Side-chain changes at a modelled nanobody interface with LAMTOR4

The target was late endosomal/lysosomal adaptor and MAPK and MTOR activator 4 (LAMTOR4) from Anaeramoeba flamelloides: MTDWLNESVVKHQSGYLILDKESGKIERASGELEKNKEEIASILYKMTQEVNGFISSLSEDFKRIEVNVGKKTFLIATNSEKIIVIQKK

The starting binder was a 117-residue nanobody, numbered sequentially rather than by an antibody scheme: QVQLQESGGGLVQAGGSLRLSCAASGSTSSIYAMGWYRQAPGKQRELVAVIKGVVKAYADSVKGRFTISRDNAKNTVYLQMDSLRPEDTAVYYCNAFLGKGPGIQYWGQGTQVTVSS

The predicted pose of the binder on its target:
């Protein structure tokens, strides 16, 4: 789990999702992301899978991913088992 | 063939901000992703940020301070650098990736960023 995820992001978040990395299924949803969680999770899972190999090939220390969908910004972190999605305010 | 032209570097005091630009020309439809690297004196070139569509990724060293963005109509990528520190002093290079992975890449000439204390 990345340390940057716990400090500044927690203070400015409006919702989160925890997805299973292998299946993309929602394990937990909170805040604004409880609304439309299935649609948002599907979109973010597909985007993460598309670029995951590319980002990892560039740097082992490259751990902060942002995705902009409409006016919303999502911060994405992964570990060996989970994808953690934080919606910024 | 892709040509990259960087601009926006300069001298700024710690805590200040700069915005770098990188205009791409040539066969730009073949570009998969674009990014920024930097190289400080005596150090290896390091990845700072990369953008591919709506996905952005950043090195831990610049987390929360730098923002990469792209204007597709202008084929231009930006690096907004806020809360600058003396350790951010480096030559910043724009690059373009023509495929997945580190395969064929094109590089700009570099632009100097100097952060004084």
């Amino acid at each position: 789990m990345t340390d940057w995820l716990n400090e500044s992001v927690v203070k400015h978040q409006s919702g989160y999702l925890i997805l299973d990395k292998e299946s993309g299924k929602i394990e937990r949803a909170s805040g604004e992301l409880e609304k439309n969680k299935e649609e948002i999770a599907s979109i973010l899972y597909k985007m993460t899978q598309e670029v995951n190999g590319f980002i990892s090939s560039l740097s082992e220390d490259f751990k902060r991913i942002e995705v902009n969908v409409g006016k919303k910004t999502f911060l994405i972190a992964t570990n060996s088992e989970k994808i953690i999605v934080i919606q910024k305010k | 063939q892709v040509q990259l032209q960087e601009s926006g570097g300069g001298l700024v005091q710690a805590g200040g901000s700069l915005r770098l630009s990188c205009a791409a020309s040539g066969s730009t439809s073949s570009i998969y992703a674009m990014g920024w690297y930097r190289q400080a004196p005596g150090k290896q070139r390091e990845l700072v940020a990369v953008i591919k569509g709506v996905v952005k990724a950043y090195a831990d060293s610049v987390k929360g301070r730098f923002t990469i963005s792209r204007d597709n109509a202008k084929n231009t990528v930006y690096l907004q650098m806020d809360s600058l520190r003396p350790e951010d002093t480096a030559v910043y290079y724009c690059n373009a990736f023509l495929g997945k992975g580190p395969g064929i890449q094109y590089w700009g000439q570099g632009t100097q960023v100097t952060v004084s204390s």

The target site comprised a helical face (Met47, Glu50, Val51, Phe54, Ile55, Ser57 and Leu58), a loop including Glu60 and Phe62, and a strand from Arg64 to Val69. Structures and binding outcomes alike were computed, and nothing was measured. Each candidate introduced mutations into the best nanobody so far, called the template, and was compared with it.

The first candidate, p.Lys100Glu in CDR3, left predicted binding about the same and was not retained. Lysine had grazed the target's Glu50 and Phe54, and glutamate grazed only Phe54, suggesting that charge mattered little at this peripheral position.

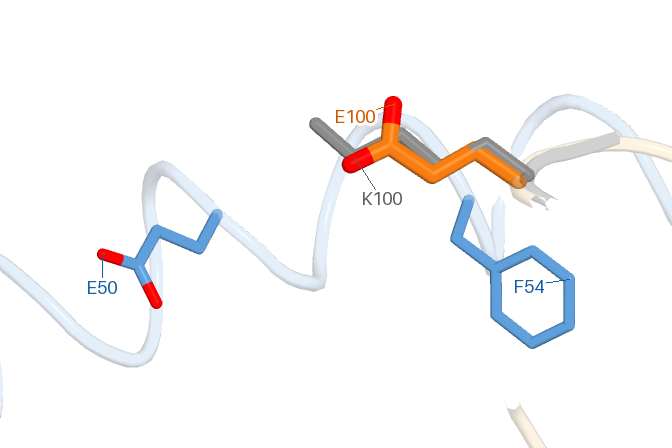
The p.Lys100Glu mutation near target Glu50 and Phe54, with the old side chain gray, the new one orange and target residues blue. These views use one predicted model apiece and draw its polar contacts as dashes; only those that persist from model to model count as bonds in the text.

In CDR2, p.Val55Asn was predicted to impair binding severely. Valine had rested against the target's Val51, whereas the mutant could not be placed reliably. A polar amide probably suited this hydrophobic surface poorly.

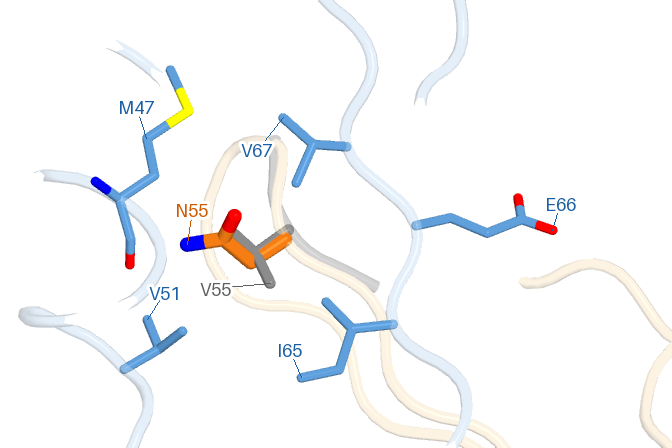
The p.Val55Asn variant laid onto the earlier pose, near target Met47, Val51 and Val67.

Together, p.Lys52Ile in CDR2 and p.Pro102Gly in CDR3 improved the modelled interface and became part of the template. Lys52 had only skimmed the target's Glu50 and Val51, but isoleucine packed against Val51 and Phe54, a plausible hydrophobic match. Gly102 lay lightly against target Phe54, Ser57 and Leu58, where proline had brushed only Ser57. Neither mutation could be credited alone.

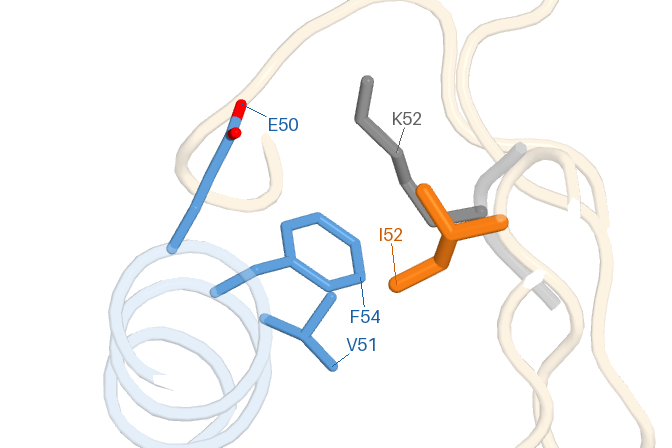
The p.Lys52Ile mutation with target Glu50, Val51 and Phe54.

With p.Tyr32Gln in CDR1, the candidate came out far behind in the prediction. Tyrosine had lain against the target's Phe54, and glutamine gave no dependable model of the complex, perhaps for want of that aromatic contact.

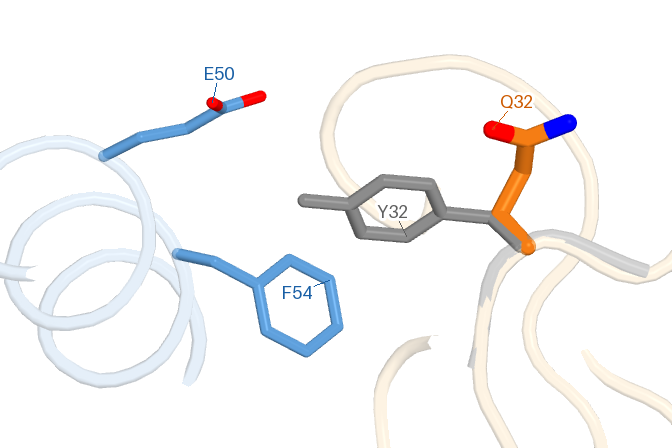
The p.Tyr32Gln variant laid onto the earlier pose, near target Glu50 and Phe54.

The CDR3 mutation p.Phe97Ile was expected to hurt binding. Both side chains contacted the target's Phe54 and Leu58, so the partners did not explain the difference, although a broad ring may have covered them better.

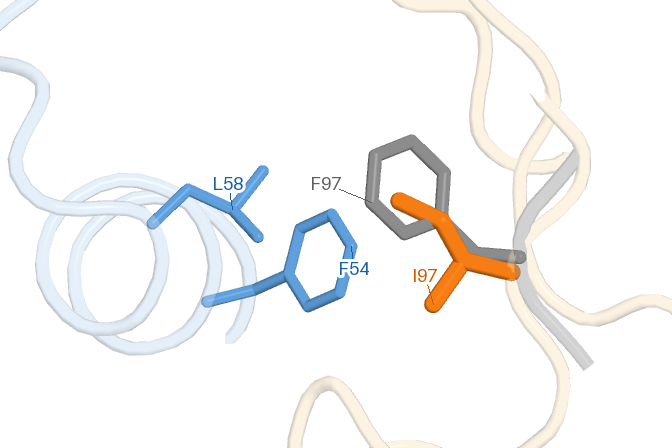
The p.Phe97Ile mutation with target Phe54 and Leu58.

Shortening a CDR2 side chain through p.Ile52Val brought a predicted loss. Valine still reached the target's Val51 and Phe54, but the salt bridges from binder Lys56 to target Glu66 and from binder Lys100 to target Glu50 disappeared. Isoleucine's extra carbon may have helped seat the nanobody.

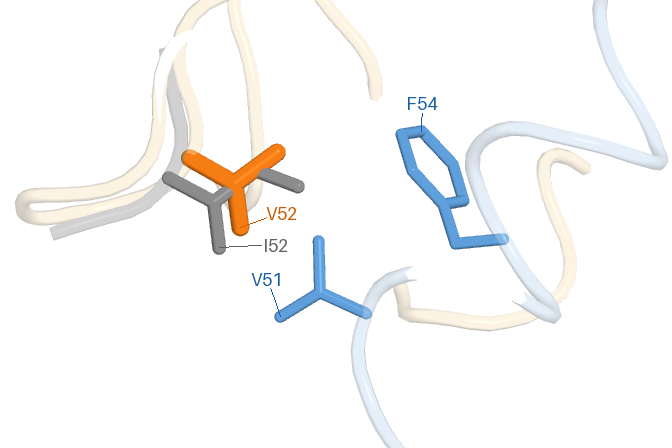
The p.Ile52Val mutation with target Val51 and Phe54.

When p.Tyr32Arg was combined with p.Tyr58Ala in CDR2, the modelled interface deteriorated sharply. Tyr32 had packed against the target's Phe54, while Tyr58 had lightly met its Phe62 and Arg64. No trustworthy arrangement emerged without them, and their contributions could not be separated.

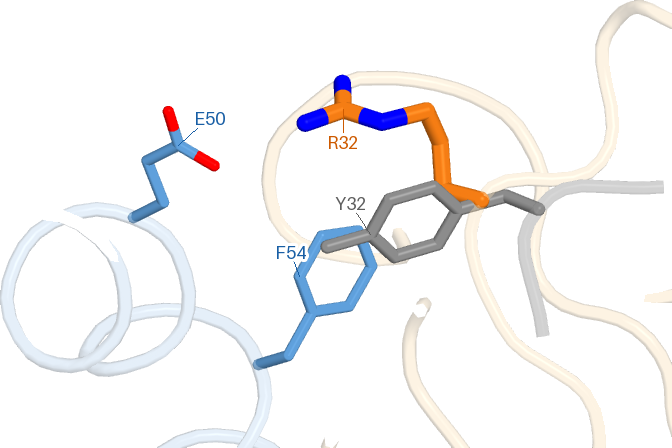
The p.Tyr32Arg mutation near target Glu50 and Phe54.

The candidate carrying p.Gly102Thr fell behind in the prediction. Threonine kept glancing contacts with the target's Ser57 and Leu58 but not Phe54, and binder Lys56 lost its salt bridge to target Glu66. A branched residue may have restricted a loop conformation open to glycine.

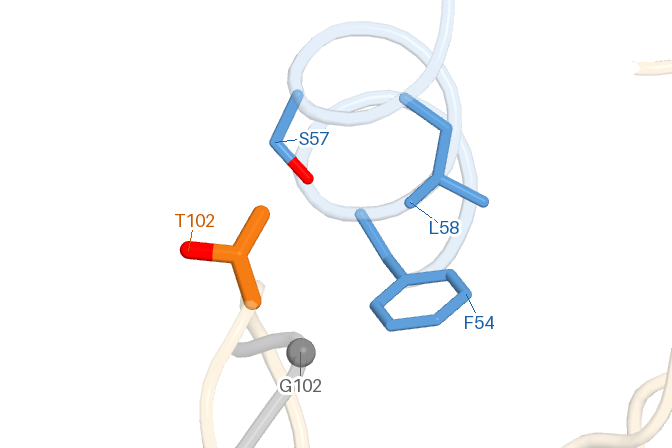
The p.Gly102Thr mutation with target Phe54, Ser57 and Leu58.

Pairing p.Lys56Arg in CDR2 with p.Gly102Ser was predicted to impair binding. Arginine preserved the backbone hydrogen bond and salt bridge to the target's Glu66 and added a hydrogen bond to its Asn68. Serine, however, brushed only target Ser57, losing glycine's light contact with Phe54 and Leu58. Either mutation could have been responsible.

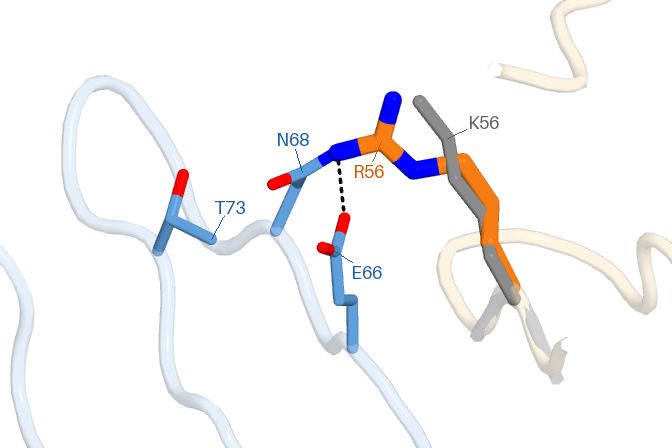
The p.Lys56Arg mutation with target Glu66, Asn68 and Thr73.

Removing a side chain through p.Lys56Gly yielded a predicted gain, and this candidate became the template. The salt bridge to the target's Glu66 was lost, but the backbone hydrogen bond remained. Binder Ala57 now packed against target Ile55, and binder Tyr58 against target Arg64 and Glu66. Glycine may have let CDR2 settle more favorably along the strand.

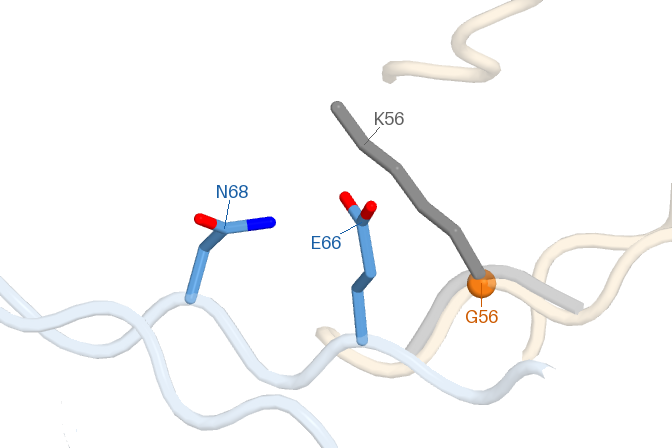
The p.Lys56Gly mutation with target Glu66 and Asn68.

The adjacent CDR2 mutations p.Gly56Arg and p.Ala57Leu were together expected to hurt. Arginine formed a salt bridge with the target's Glu66 and a hydrogen bond with Asn68, while leucine added target Ile65 to alanine's partners, Ile55 and Phe62. Yet binder Tyr32 lost its hydrogen bond to target Glu50, and binder Val55 lost its packing on target Met47 and Val51, suggesting that the added bulk displaced neighboring residues.

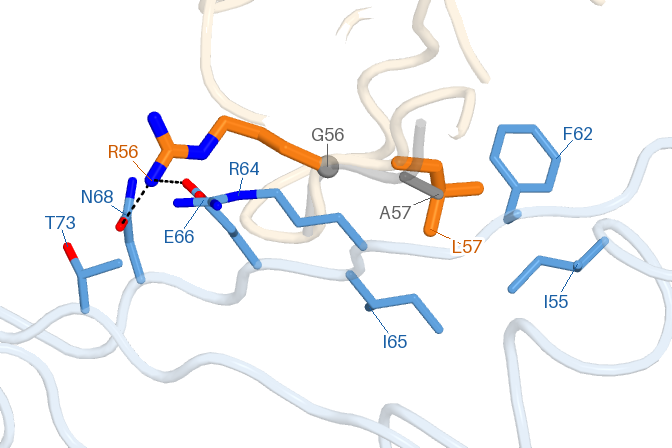
The p.Gly56Arg and p.Ala57Leu mutations with target Ile55, Phe62, Ile65, Glu66 and Asn68.

In CDR3, p.Gly101Ser made no appreciable difference to predicted binding, and the template stood. Both residues merely skirted the target's Ser57, consistent with a position at the interface's edge.

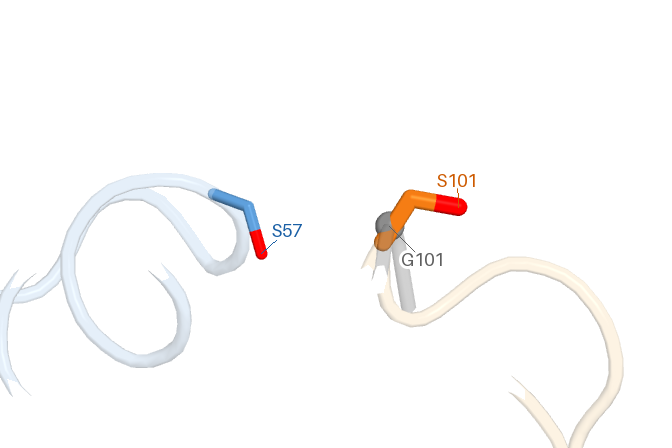
The p.Gly101Ser mutation with target Ser57.

The CDR2 mutation p.Val50Asn produced a large predicted loss. Valine had made only slight contact with the target's Phe54 and Ile55, whereas asparagine packed against Ile55. The closer contact probably buried an amide among groups unable to satisfy its hydrogen bonds.

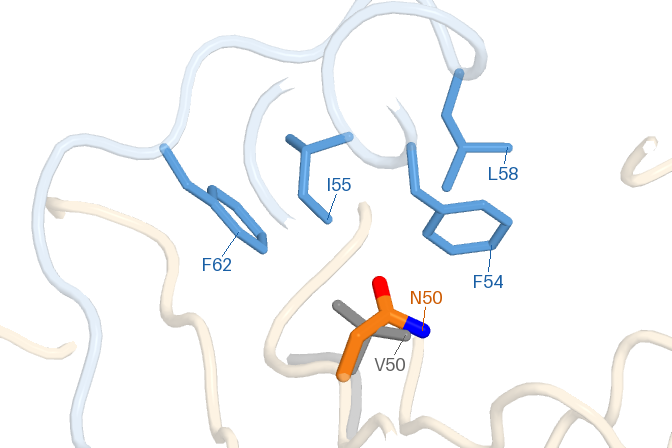
The p.Val50Asn mutation with target Phe54, Ile55, Leu58 and Phe62.

With p.Val55Ala, the candidate came out ahead in the prediction and replaced the template. Valine had pressed against the target's Met47, Val51 and Val67; alanine only grazed Val51 and the strand from Ile65 to Val67, while binder Val54 regained contact with target Met47. Taken with the asparagine result, this suggested a tight space suited to a small nonpolar residue.

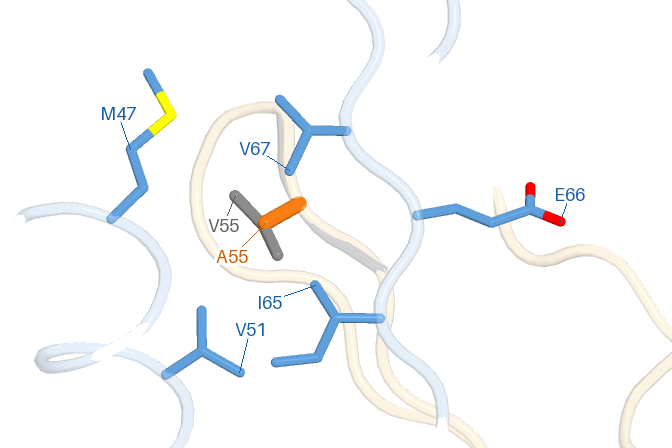
The p.Val55Ala mutation with target Met47, Val51, Ile65, Glu66 and Val67.

Combining p.Tyr32Val with p.Gly102Asp was predicted to impair binding greatly. Tyrosine had both hydrogen-bonded to the target's Glu50 and packed against Phe54, while glycine had skimmed the same helix. The mutant's position was too uncertain to interpret, though both changes affected residues sensitive to earlier substitutions.

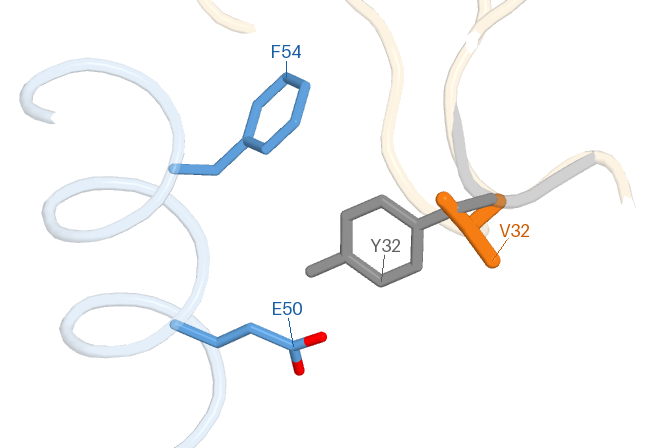
The p.Tyr32Val variant laid onto the earlier pose, near target Glu50 and Phe54.

After p.Ala57Met, the modelled interface deteriorated. Methionine reached the target's Val51 and Ile65 as well as Ile55 and Phe62, but binder Tyr58 lost its backbone hydrogen bond and packing with target Arg64. The longer side chain may have pried CDR2 away from the strand.

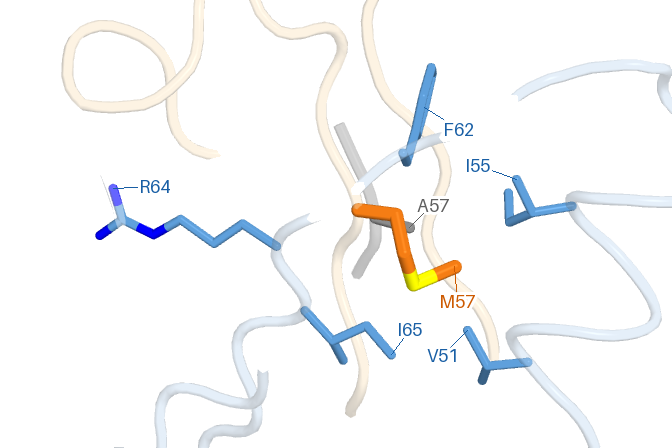
The p.Ala57Met mutation with target Val51, Ile55, Phe62, Arg64 and Ile65.

The pair p.Tyr58Leu and p.Phe97Tyr was roughly neutral in the prediction and was not carried forward. Leu58 of the binder kept the backbone hydrogen bond to the target's Arg64 while its packing shifted from Arg64 to Glu66. Tyr97 covered target Phe54 and Leu58 as phenylalanine had, apparently preserving the aromatic role.

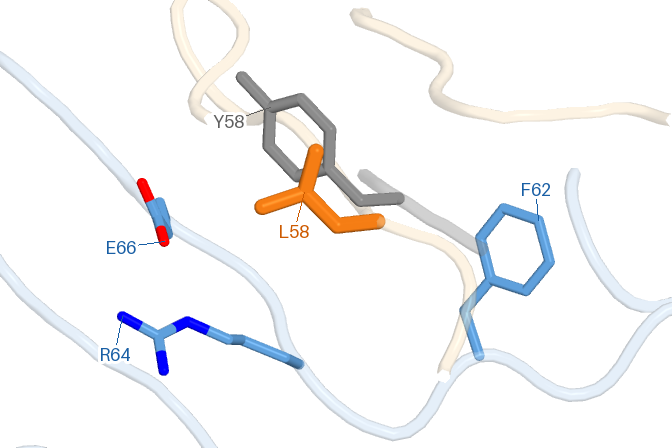
The p.Tyr58Leu mutation with target Phe62, Arg64 and Glu66.

Introducing p.Ala33Leu in CDR1 with p.Phe97Leu led to a severe predicted loss. Both original residues had packed against the target's Phe54, with Phe97 also meeting target Leu58, and the mutant had no credible placement. Crowding at binder position 33, loss of the ring at 97, or both could have accounted for this.

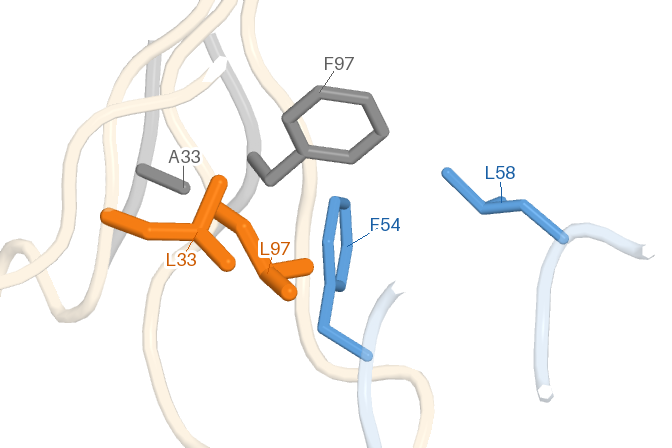
The p.Ala33Leu and p.Phe97Leu mutations near target Phe54 and Leu58.

With p.Tyr58Phe and p.Gly101Tyr, predicted binding was essentially unchanged, and the template stayed. Phenylalanine retained the backbone hydrogen bond and packing with the target's Arg64 and also contacted Glu66, so the hydroxyl seemed dispensable. Despite its size, Tyr101 only brushed target Ser57.

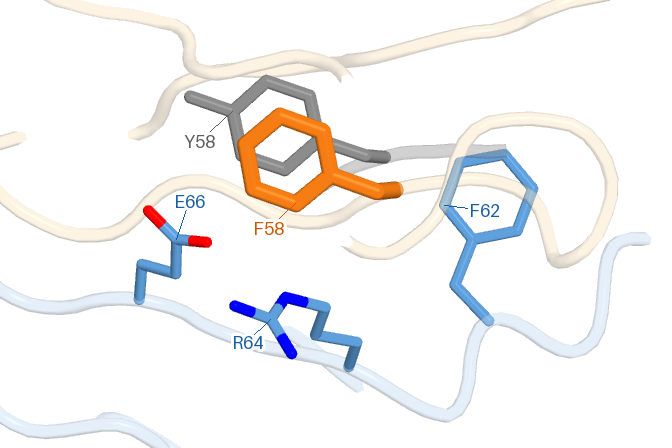
The p.Tyr58Phe mutation with target Phe62, Arg64 and Glu66.

The best design carried p.Lys52Ile, p.Val55Ala, p.Lys56Gly and p.Pro102Gly. It came out far ahead of the starting nanobody in the prediction, although confidence in its modelled interface was only moderate.

Its sequence was: QVQLQESGGGLVQAGGSLRLSCAASGSTSSIYAMGWYRQAPGKQRELVAVIIGVAGAYADSVKGRFTISRDNAKNTVYLQMDSLRPEDTAVYYCNAFLGKGGGIQYWGQGTQVTVSS

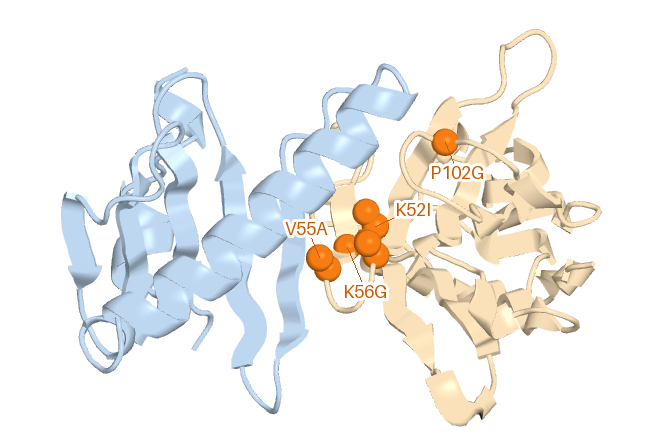
The whole final complex, with the target pale blue, the binder pale orange and side chains differing from the start as orange spheres.

On the target's helix, the predictions favored enclosing Phe54 with the binder's Tyr32, Ala33, Ile52 and an aromatic residue at 97. Tyr32 also hydrogen-bonded to target Glu50, while nonpolar side chains at binder positions 50 and 54 met target Ile55 and Met47, respectively. The binder's framework Leu47, together with Ala57 and Ala59, covered target Phe62.

Along the target's strand, the predictions favored backbone hydrogen bonds from binder positions 54, 56 and 58 to target Asn68, Glu66 and Arg64, with small residues at binder positions 55 to 57. Glycine was preferred at binder position 102, whereas 100 and 101 tolerated the changes tried, and 58 accepted leucine or phenylalanine in paired mutations. The predictions argued against replacing Tyr32, placing asparagine at 50 or 55, shortening Ile52, and adding bulk at 56 or 57, even when that bulk supplied a salt bridge or further hydrophobic contact.